A loop tyrosine, set among arginines, is the most distinctive residue of this site on rat eosinophil cationic protein. Every structure and every judgment of binding here comes from computation, with no experiment behind it.

Target: QPPTPSQWFEIQHIYNRAYPRCNDAMRHRNRFTGHCKDINTFLHTSFASVVGVCGNRNIPCGNRTYRNCHNSRYRVSITFCNLTTPARIYTQCRYQTTRSRKFYTVGCDPRTPRDSPMYPVVPVHLDRIF

Starting antibody Fv: VH: QVQLVESGGGVVRPGRSLRLSCAASGFTFSSYQMNWVRQAPGKGLEWVAYIDDQGVIKYYRDSVKGRFTISRDDSKNTLYLQMNSLRTEDTAVYYCARNNSDDDDDDDDDSKIDVWGLGTTVTVSS VL: DIVMTQSPLSLSVTPGEPASISCRSSQSLLSIDGINYLDWYLQKPGHSPQLLIYLASKRFSGVPDRFSGSGSGTEYTLKISRVEAEDVGVYYCMQKHVIPLTFGQGTKLEIK

This is the structural model for those sequences.
């Protein structure tokens, strides 16, 4: 059963474990697609914290597919992953890891029936890092 | 031979500071994430702090946030823990611990604490 | 914080007999990626901890095959098929699913 948009956001963009290396994090993410994504950003914060950002002031999204964007109030640690060694087998891709502290913008939607009822509005899109 | 050797422990009164060092040898220190883990006398293990391989991402247990600072100097192959405003409950043996990610063709997350130092004892008493 | 609870806290075993140690977490350690973020450590008397099992079931290099790990979600088990004198010490489970990392309280294994 495929992940919901918010579950997919969590898989792609939330890494709140102690060991945020791109090769490991991207292997886990790429497992769901079977392909090596070229570029990806992980936020080192909790899903609940990002849900909290959905409550901040509504702003336009850069990606016009999404309508309900919100800026984080604080910088968070992030890991930026950039593919350096592509491979046909996704477990063999290698990534350059870059770490920084940044603000972020998320797009949010109402939860779907398969999402936790705890959060009526959930992140579904990472719009920008600044 | 992979080795971690802590130093800088001692006996101090509450409110004072200590700086722990962990000298690493036998591996490329700059490629590894590091942790401090402590163990109070007769008690279990308690994670204290983490630092990534680039020195950018740091995590702390709540009881030490604002008082302890983890840092690293890759040119000296040394991990540090600056401990300020020490309390009696900080009394423990402090271990530095290496976090290893095997980049071989394993499908699973293999990031794990694989090497522990010998420990250095910190005693905070009035 | 995820609370890790070990059972039993002390275990006395006749050499050659099996031993089983349980670890329960207050929240699931099974991540959305399908991986159980639970490791097992042994601290022999007078020594630093050493890794035995990672990701619930994977045996670390050099660990004898009499050690095995199993479990998922909130319940995990370490088994020793035939206890030897060198297995004496305190066993800890540790979760690495979320920060802060947390250990169980330890299980002391002794030889009868």
């Amino acid at each position: 059963q495929p992940p919901t948009p918010s579950q997919w956001f969590e898989i792609q963009h939330i890494y709140n474990r102690a060991y945020p290396r791109c090769n490991d994090a991207m292997r886990h993410r790429n497992r769901f697609t079977g392909h090596c994504k070229d570029i990806n950003t992980f936020l080192h914060t909790s899903f609940a914290s990002v849900v909290g950002v959905c409550g901040n002031r509504n702003i336009p999204c850069g990606n016009r597919t999404y309508r309900n964007c919100h800026n984080s109030r604080y910088r968070v640690s992030i890991t930026f992953c950039n593919l350096t060694t592509p491979a046909r087998i996704y477990t063999q891709c290698r990534y350059q890891t870059t770490r920084s502290r940044k603000f972020y913008t998320v797009g949010c939607d109402p939860r779907t029936p398969r999402d936790s009822p705890m959060y009526p509005v959930v992140p579904v899109h990472l719009d920008r890092i600044f | 031979q992979v080795q971690l050797v802590e130093s800088g422990g001692g006996v101090v009164r509450p409110g004072r500071s200590l700086r722990l060092s962990c000298a690493a040898s036998g591996f490329t220190f700059s490629s590894y994430q590091m942790n401090w883990v402590r163990q109070a006398p007769g008690k279990g293990l308690e994670w204290v702090a983490y630092i990534d391989d680039q020195g950018v991402i740091k995590y702390y247990r709540d009881s030490v946030k604002g008082r302890f600072t983890i840092s690293r100097d890759d040119s000296k192959n040394t991990l540090y823990l600056q401990m300020n405003s020490l309390r009696t409950e900080d009394t423990a043996v402090y271990y530095c611990a290496r976090n290893n990610s095997d980049d071989d063709d394993d499908d699973d997350d293999d990031s794990k604490i694989d090497v522990w130092g010998l420990g250095t004892t910190v005693t905070v008493s009035s | 914080d995820i609370v890790m609870t070990q059972s039993p806290l002390s275990l006395s075993v006749t050499p050659g007999e099996p031993a089983s140690i349980s670890c329960r977490s207050s929240q699931s350690l099974l991540s959305i990626d399908g991986i159980n973020y639970l490791d097992w450590y042994l601290q022999k008397p007078g020594h630093s901890p050493q890794l035995l099992i990672y990701l619930a079931s994977k045996r670390f290099s050099g660990v004898p095959d009499r050690f095995s790990g199993s479990g998922s979600g909130t319940e995990y088990t370490l088994k020793i098929s035939r206890v030897e004198a060198e297995d004496v010490g305190v066993y800890y489970c540790m979760q690495k699913h979320v920060i802060p990392l947390t250990f169980g309280q330890g299980t002391k294994l002794e030889i009868k």

Binder residues carry H: or L: for the heavy or light chain, numbered sequentially along each, and target residues have no prefix. At the start, the tyrosine, Y19, lies against H:Q33, H:Y50, H:N99, H:S111 and L:K96, while binder aspartates pair with R17, R21 and R99.

The first variant, H:N99->D with H:S111->I, ranks lower than the starting design. Both original CDR-H3 residues touch Y19, and the swaps introduce charge and bulk. No reliable pose emerges to show which matters.

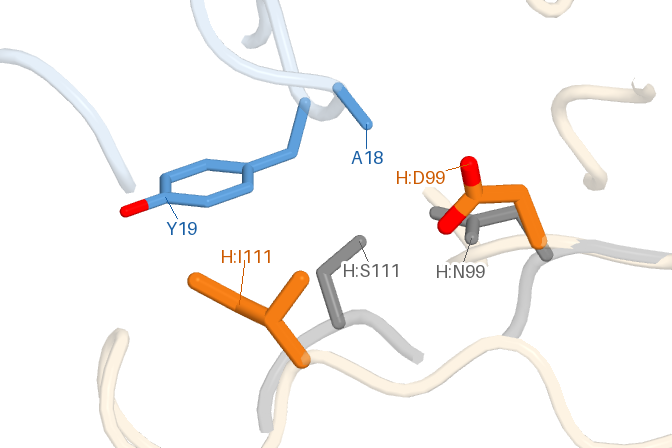
H:N99->D and H:S111->I near A18 and Y19, with the old binder overlaid on the new pose, old side chains gray, new ones orange and target residues blue. In every panel, a dashed line is a polar contact in that particular model; the description keeps to bonds found in a majority of the models.

Pairing H:D103->E with L:S31->D comes out behind in the prediction. H:D103 forms a salt bridge with R21 close to the like-charged D24, and L:S31 grazes R17. The variant's placement is uncertain, leaving the loss unexplained.

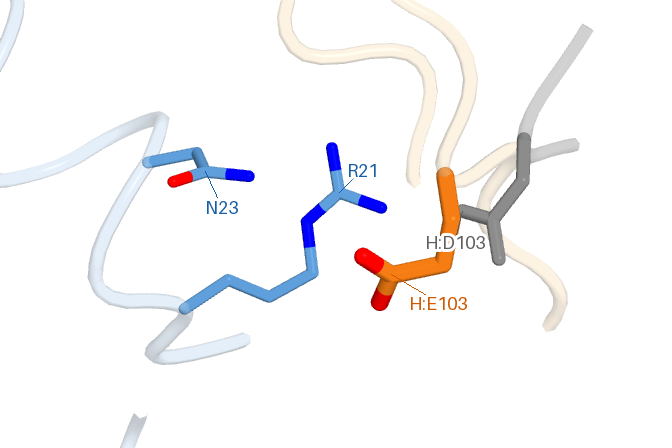
H:D103->E near R21 and N23, with the old binder overlaid.

Together, H:K58->I, H:N99->D, H:K112->R and L:L101->W underperform in silico. Neither lysine has a steady target contact, whereas H:N99 meets Y19 and L:L101, in CDR-L3, meets A18. Tryptophan may crowd this target loop, though there is no dependable pose to confirm it.

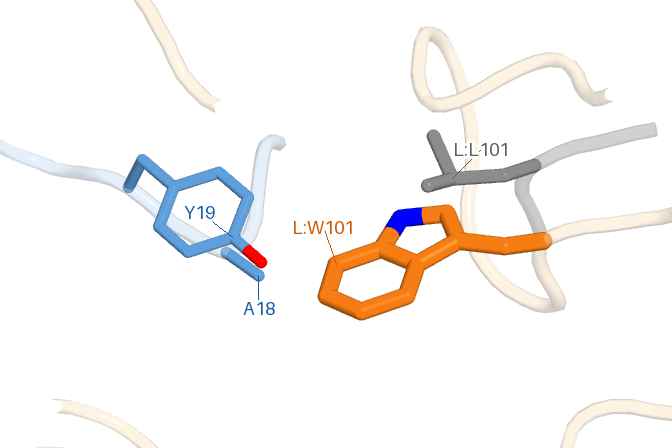
L:L101->W beside A18 and Y19.

The combination of H:S101->N, H:S111->I, L:S31->D and L:H97->Q is predicted to strengthen binding and becomes the working design. In a shifted pose, H:I111 reaches R21 as well as Y19, and L:D31 turns a glancing contact with R17 into a salt bridge. L:Q97 makes a backbone-to-backbone hydrogen bond with A18, where histidine only brushes N16 and R17. H:N101 gives up serine's contact with R21 and hydrogen bond to D24. Better packing and charge pairing plausibly outweigh that loss, but no swap earns sole credit, and two also appear in earlier losing variants.

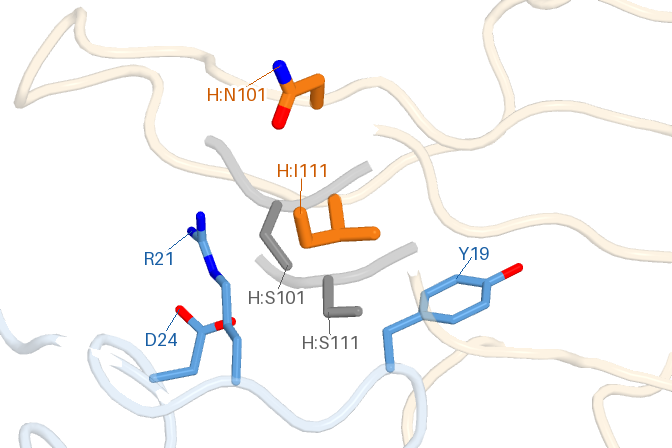
H:S111->I and H:S101->N with Y19, R21 and D24.

For H:Q33->A, H:N99->D, L:F60->A and L:L101->F, the predicted effect is negative. In the working design, H:N99 hydrogen-bonds to Y19 and L:L101 rests against it. H:Q33 skims Y19, P20 and R99, and L:F60 has no lasting contact. Crowding near Y19 is possible, but the new complex cannot be placed with confidence.

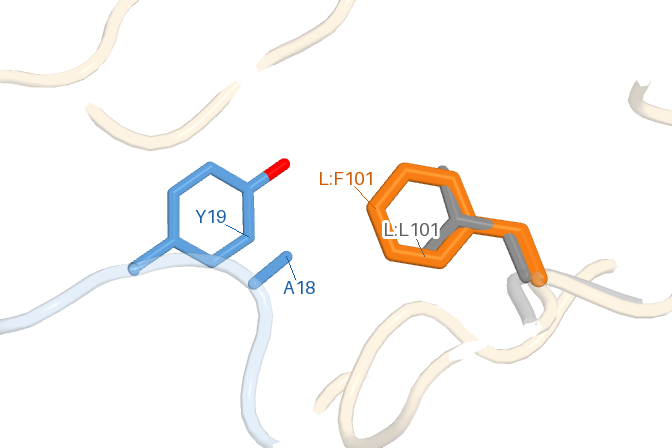
L:L101->F near A18 and Y19, with the old binder overlaid.

A variant carrying H:Q33->A, H:N99->D, L:Q97->H and L:L101->W ranks far lower. It reverts the residue whose backbone bonds to A18 and puts a large ring at a position next to Y19. Either could disturb the fit of CDR-L3, although the new contacts are unresolved.

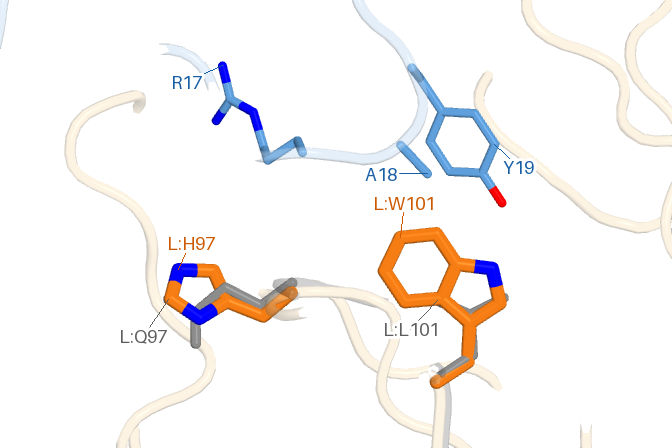
L:L101->W and L:Q97->H near R17, A18 and Y19, with the old binder overlaid.

On their own, H:Q33->A and H:N99->D leave the ranking about level and are not kept. Alanine loses glutamine's faint contacts, while aspartate, similar in shape to asparagine, preserves the packing and hydrogen bond with Y19. This points to the light-chain swaps as the trouble in the previous two variants, both of which make L:L101 aromatic.

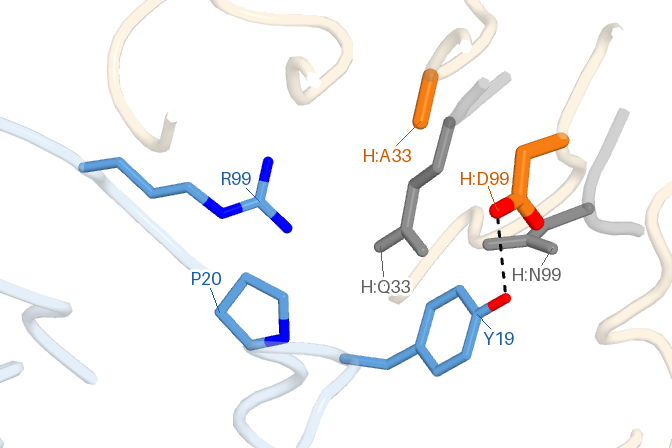
H:N99->D and H:Q33->A with Y19, P20 and R99.

With H:V56->D and H:D109->T, the binder comes out ahead in the prediction, and both swaps are kept. In CDR-H2, valine's packing against R99 and S100 disappears, and the aspartate finds no steady partner. In CDR-H3, H:D109 bridges to R21 and R94 but sits near D24, whereas threonine lies against R27 and T91. The pose shifts: H:D52 moves from R99 to R21, and H:Q33 hydrogen-bonds to D24. Relief of repulsion may contribute, but it cannot be separated from this rearrangement.

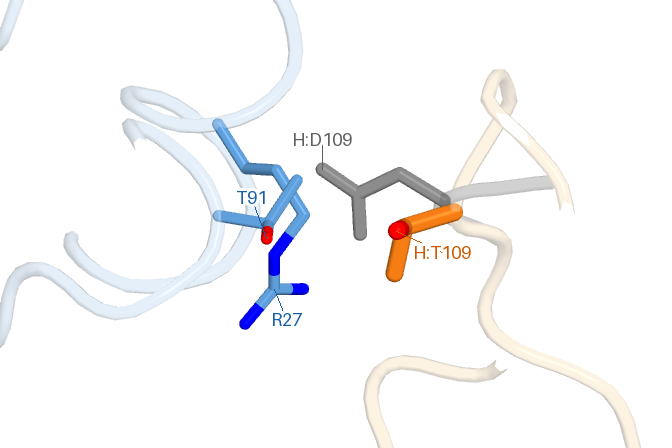
H:D109->T near R27 and T91, with the old binder overlaid.

Adding H:T109->Y and L:I99->M has a positive predicted effect, and the working design takes both. Tyrosine keeps the T91 contact and hydrogen-bonds to Q92, while its backbone bonds to R27. Methionine, in CDR-L3, sits against A18 just as isoleucine does, and L:I32 loses touch with E10. The tyrosine's reach and polar tip offer the likelier explanation, though neither swap is tested alone.

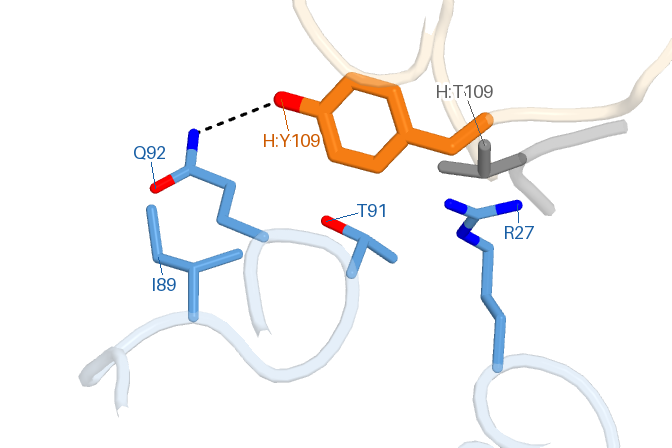
H:T109->Y among R27, I89, T91 and Q92.

The swaps H:D102->Y and L:Y37->D are predicted to weaken binding greatly. H:D102, in CDR-H3, forms salt bridges with R21, R27 and R94 despite the nearby D24, while its replacement merely grazes R94. In CDR-L1, L:D37 trades packing against R17 for a salt bridge. Removing a carboxylate from the arginine cluster is probably the main cost, especially as H:D103 also loses its bridge to R94.

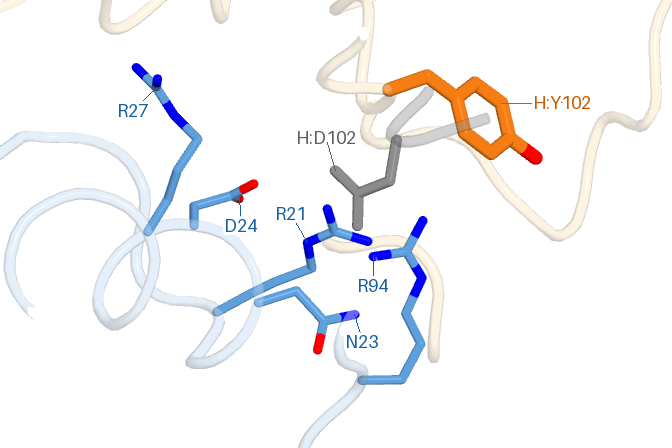
H:D102->Y with R21, N23, D24, R27 and R94.

Combining H:Q33->N, H:N100->P, L:D31->S and L:D33->E leaves the variant far behind in the prediction. H:Q33 now engages R21 and D24, and L:D31 pairs with R17. L:D33 bridges R17 and R31, hydrogen-bonds to H28 and touches F32. Changes of length or charge could break these contacts, and proline could distort CDR-H3 even though H:N100 has no steady partner. Without a trustworthy pose, these remain inferences.

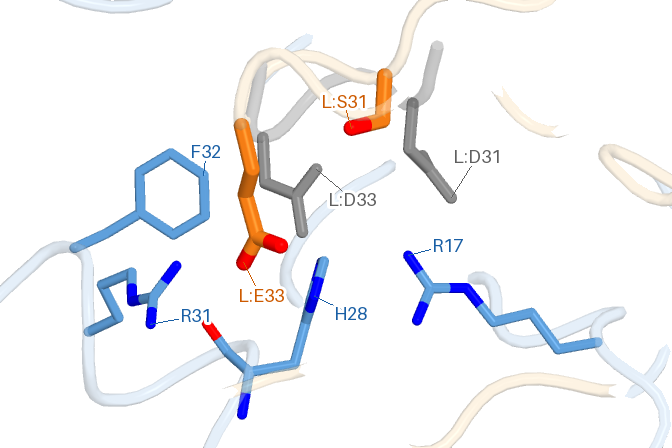
L:D33->E and L:D31->S with R17, H28, R31 and F32.

The set H:D52->Y, H:N99->V, H:I111->Y and L:D33->M underperforms badly in silico. Valine cannot supply asparagine's side-chain hydrogen bond to Y19, nor methionine the salt bridges to R17 and R31. The tyrosines add bulk where H:D52 meets R21 and H:I111 meets Y19 and D24. Any of these could matter, and the modelled complex is too uncertain to distinguish them.

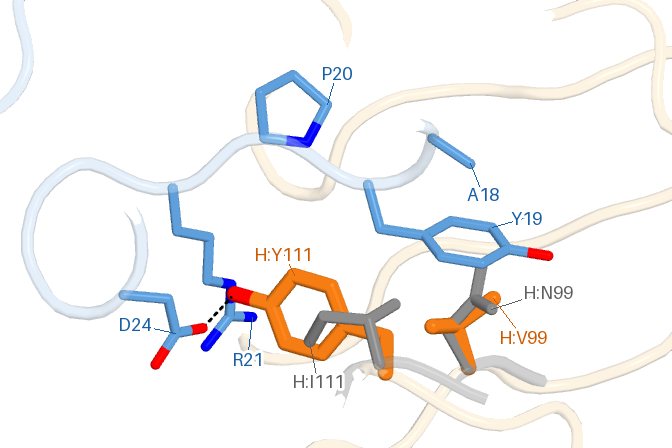
H:I111->Y and H:N99->V near A18, Y19, P20, R21 and D24, with the old binder overlaid.

In CDR-H2, H:I57->V with H:Y59->E makes little predicted difference, so the working design stands. Valine retains the contacts with P20 and R99 and adds T97. Glutamate exchanges tyrosine's packing against P20 for a salt bridge with R99. Elsewhere H:D104 gains a bridge to R27 as H:D102 loses its bridge to R21, so gains and losses may cancel.

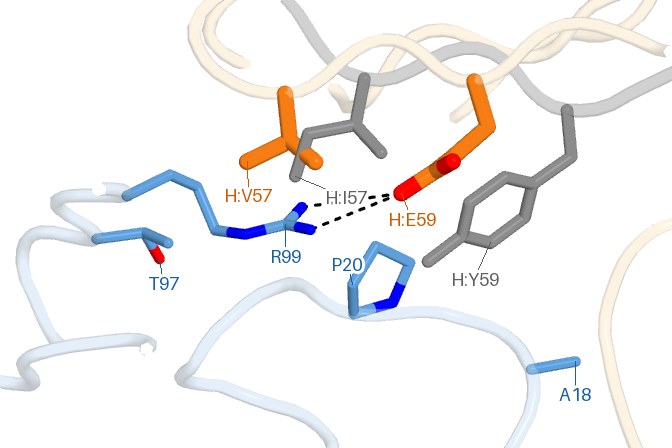
H:I57->V and H:Y59->E with A18, P20, T97 and R99.

A variant with H:Y109->V and L:K96->F ranks lower. The short valine keeps none of tyrosine's contacts with R27, T91 and Q92. Phenylalanine settles against Y19, where lysine only brushes A18, but this apparently fails to compensate.

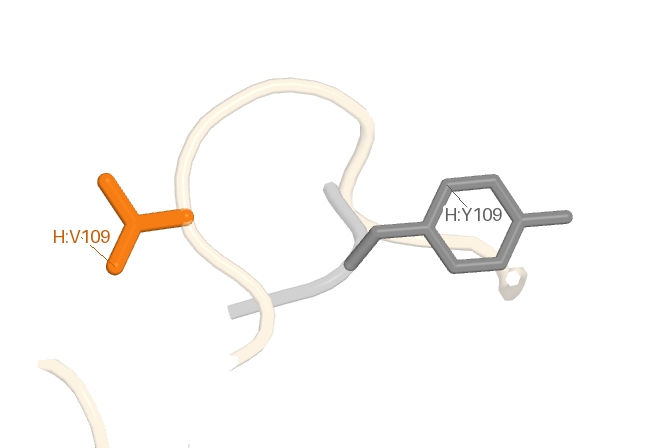
H:Y109->V with the old binder overlaid and no target residue close enough to draw.

The best design overall therefore carries H:V56->D, H:S101->N, H:D109->Y, H:S111->I, L:S31->D, L:H97->Q and L:I99->M. It ranks far higher than the start, and its interface is predicted with moderate confidence.

Final design: VH: QVQLVESGGGVVRPGRSLRLSCAASGFTFSSYQMNWVRQAPGKGLEWVAYIDDQGDIKYYRDSVKGRFTISRDDSKNTLYLQMNSLRTEDTAVYYCARNNNDDDDDDDYDIKIDVWGLGTTVTVSS VL: DIVMTQSPLSLSVTPGEPASISCRSSQSLLDIDGINYLDWYLQKPGHSPQLLIYLASKRFSGVPDRFSGSGSGTEYTLKISRVEAEDVGVYYCMQKQVMPLTFGQGTKLEIK

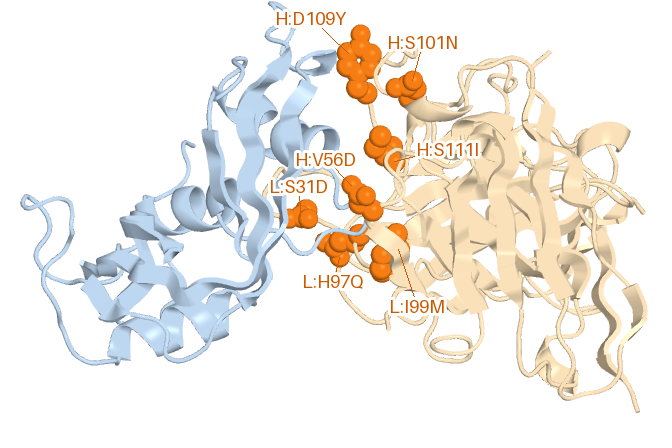
The final complex, with the target pale blue, the binder pale orange and side chains that differ from the start as orange spheres.

The predictions favor a binder that fits closely around A18, Y19 and P20 and meets the surrounding arginines with well-placed carboxylates. Around that loop, they favor a small hydrogen-bonding side chain at H:99, aliphatic packing at H:111 and L:99, the ring of H:Y50 and a backbone bond from L:Q97. Aspartates at L:31 and L:33 serve the patch formed by R17 and R31, while those at H:53, H:102 and H:103 serve the cluster of R21, R27 and R94. At H:109, a neutral residue long enough to reach T91 and Q92 fares best, whereas H:57 and H:59 tolerate some change.

Because the swaps come in groups, the cautions are inferred. The predictions argue against aromatic bulk at L:101, replacing the aspartates at H:102 or L:33, and trading the tyrosine at H:109 for a short hydrophobic side chain.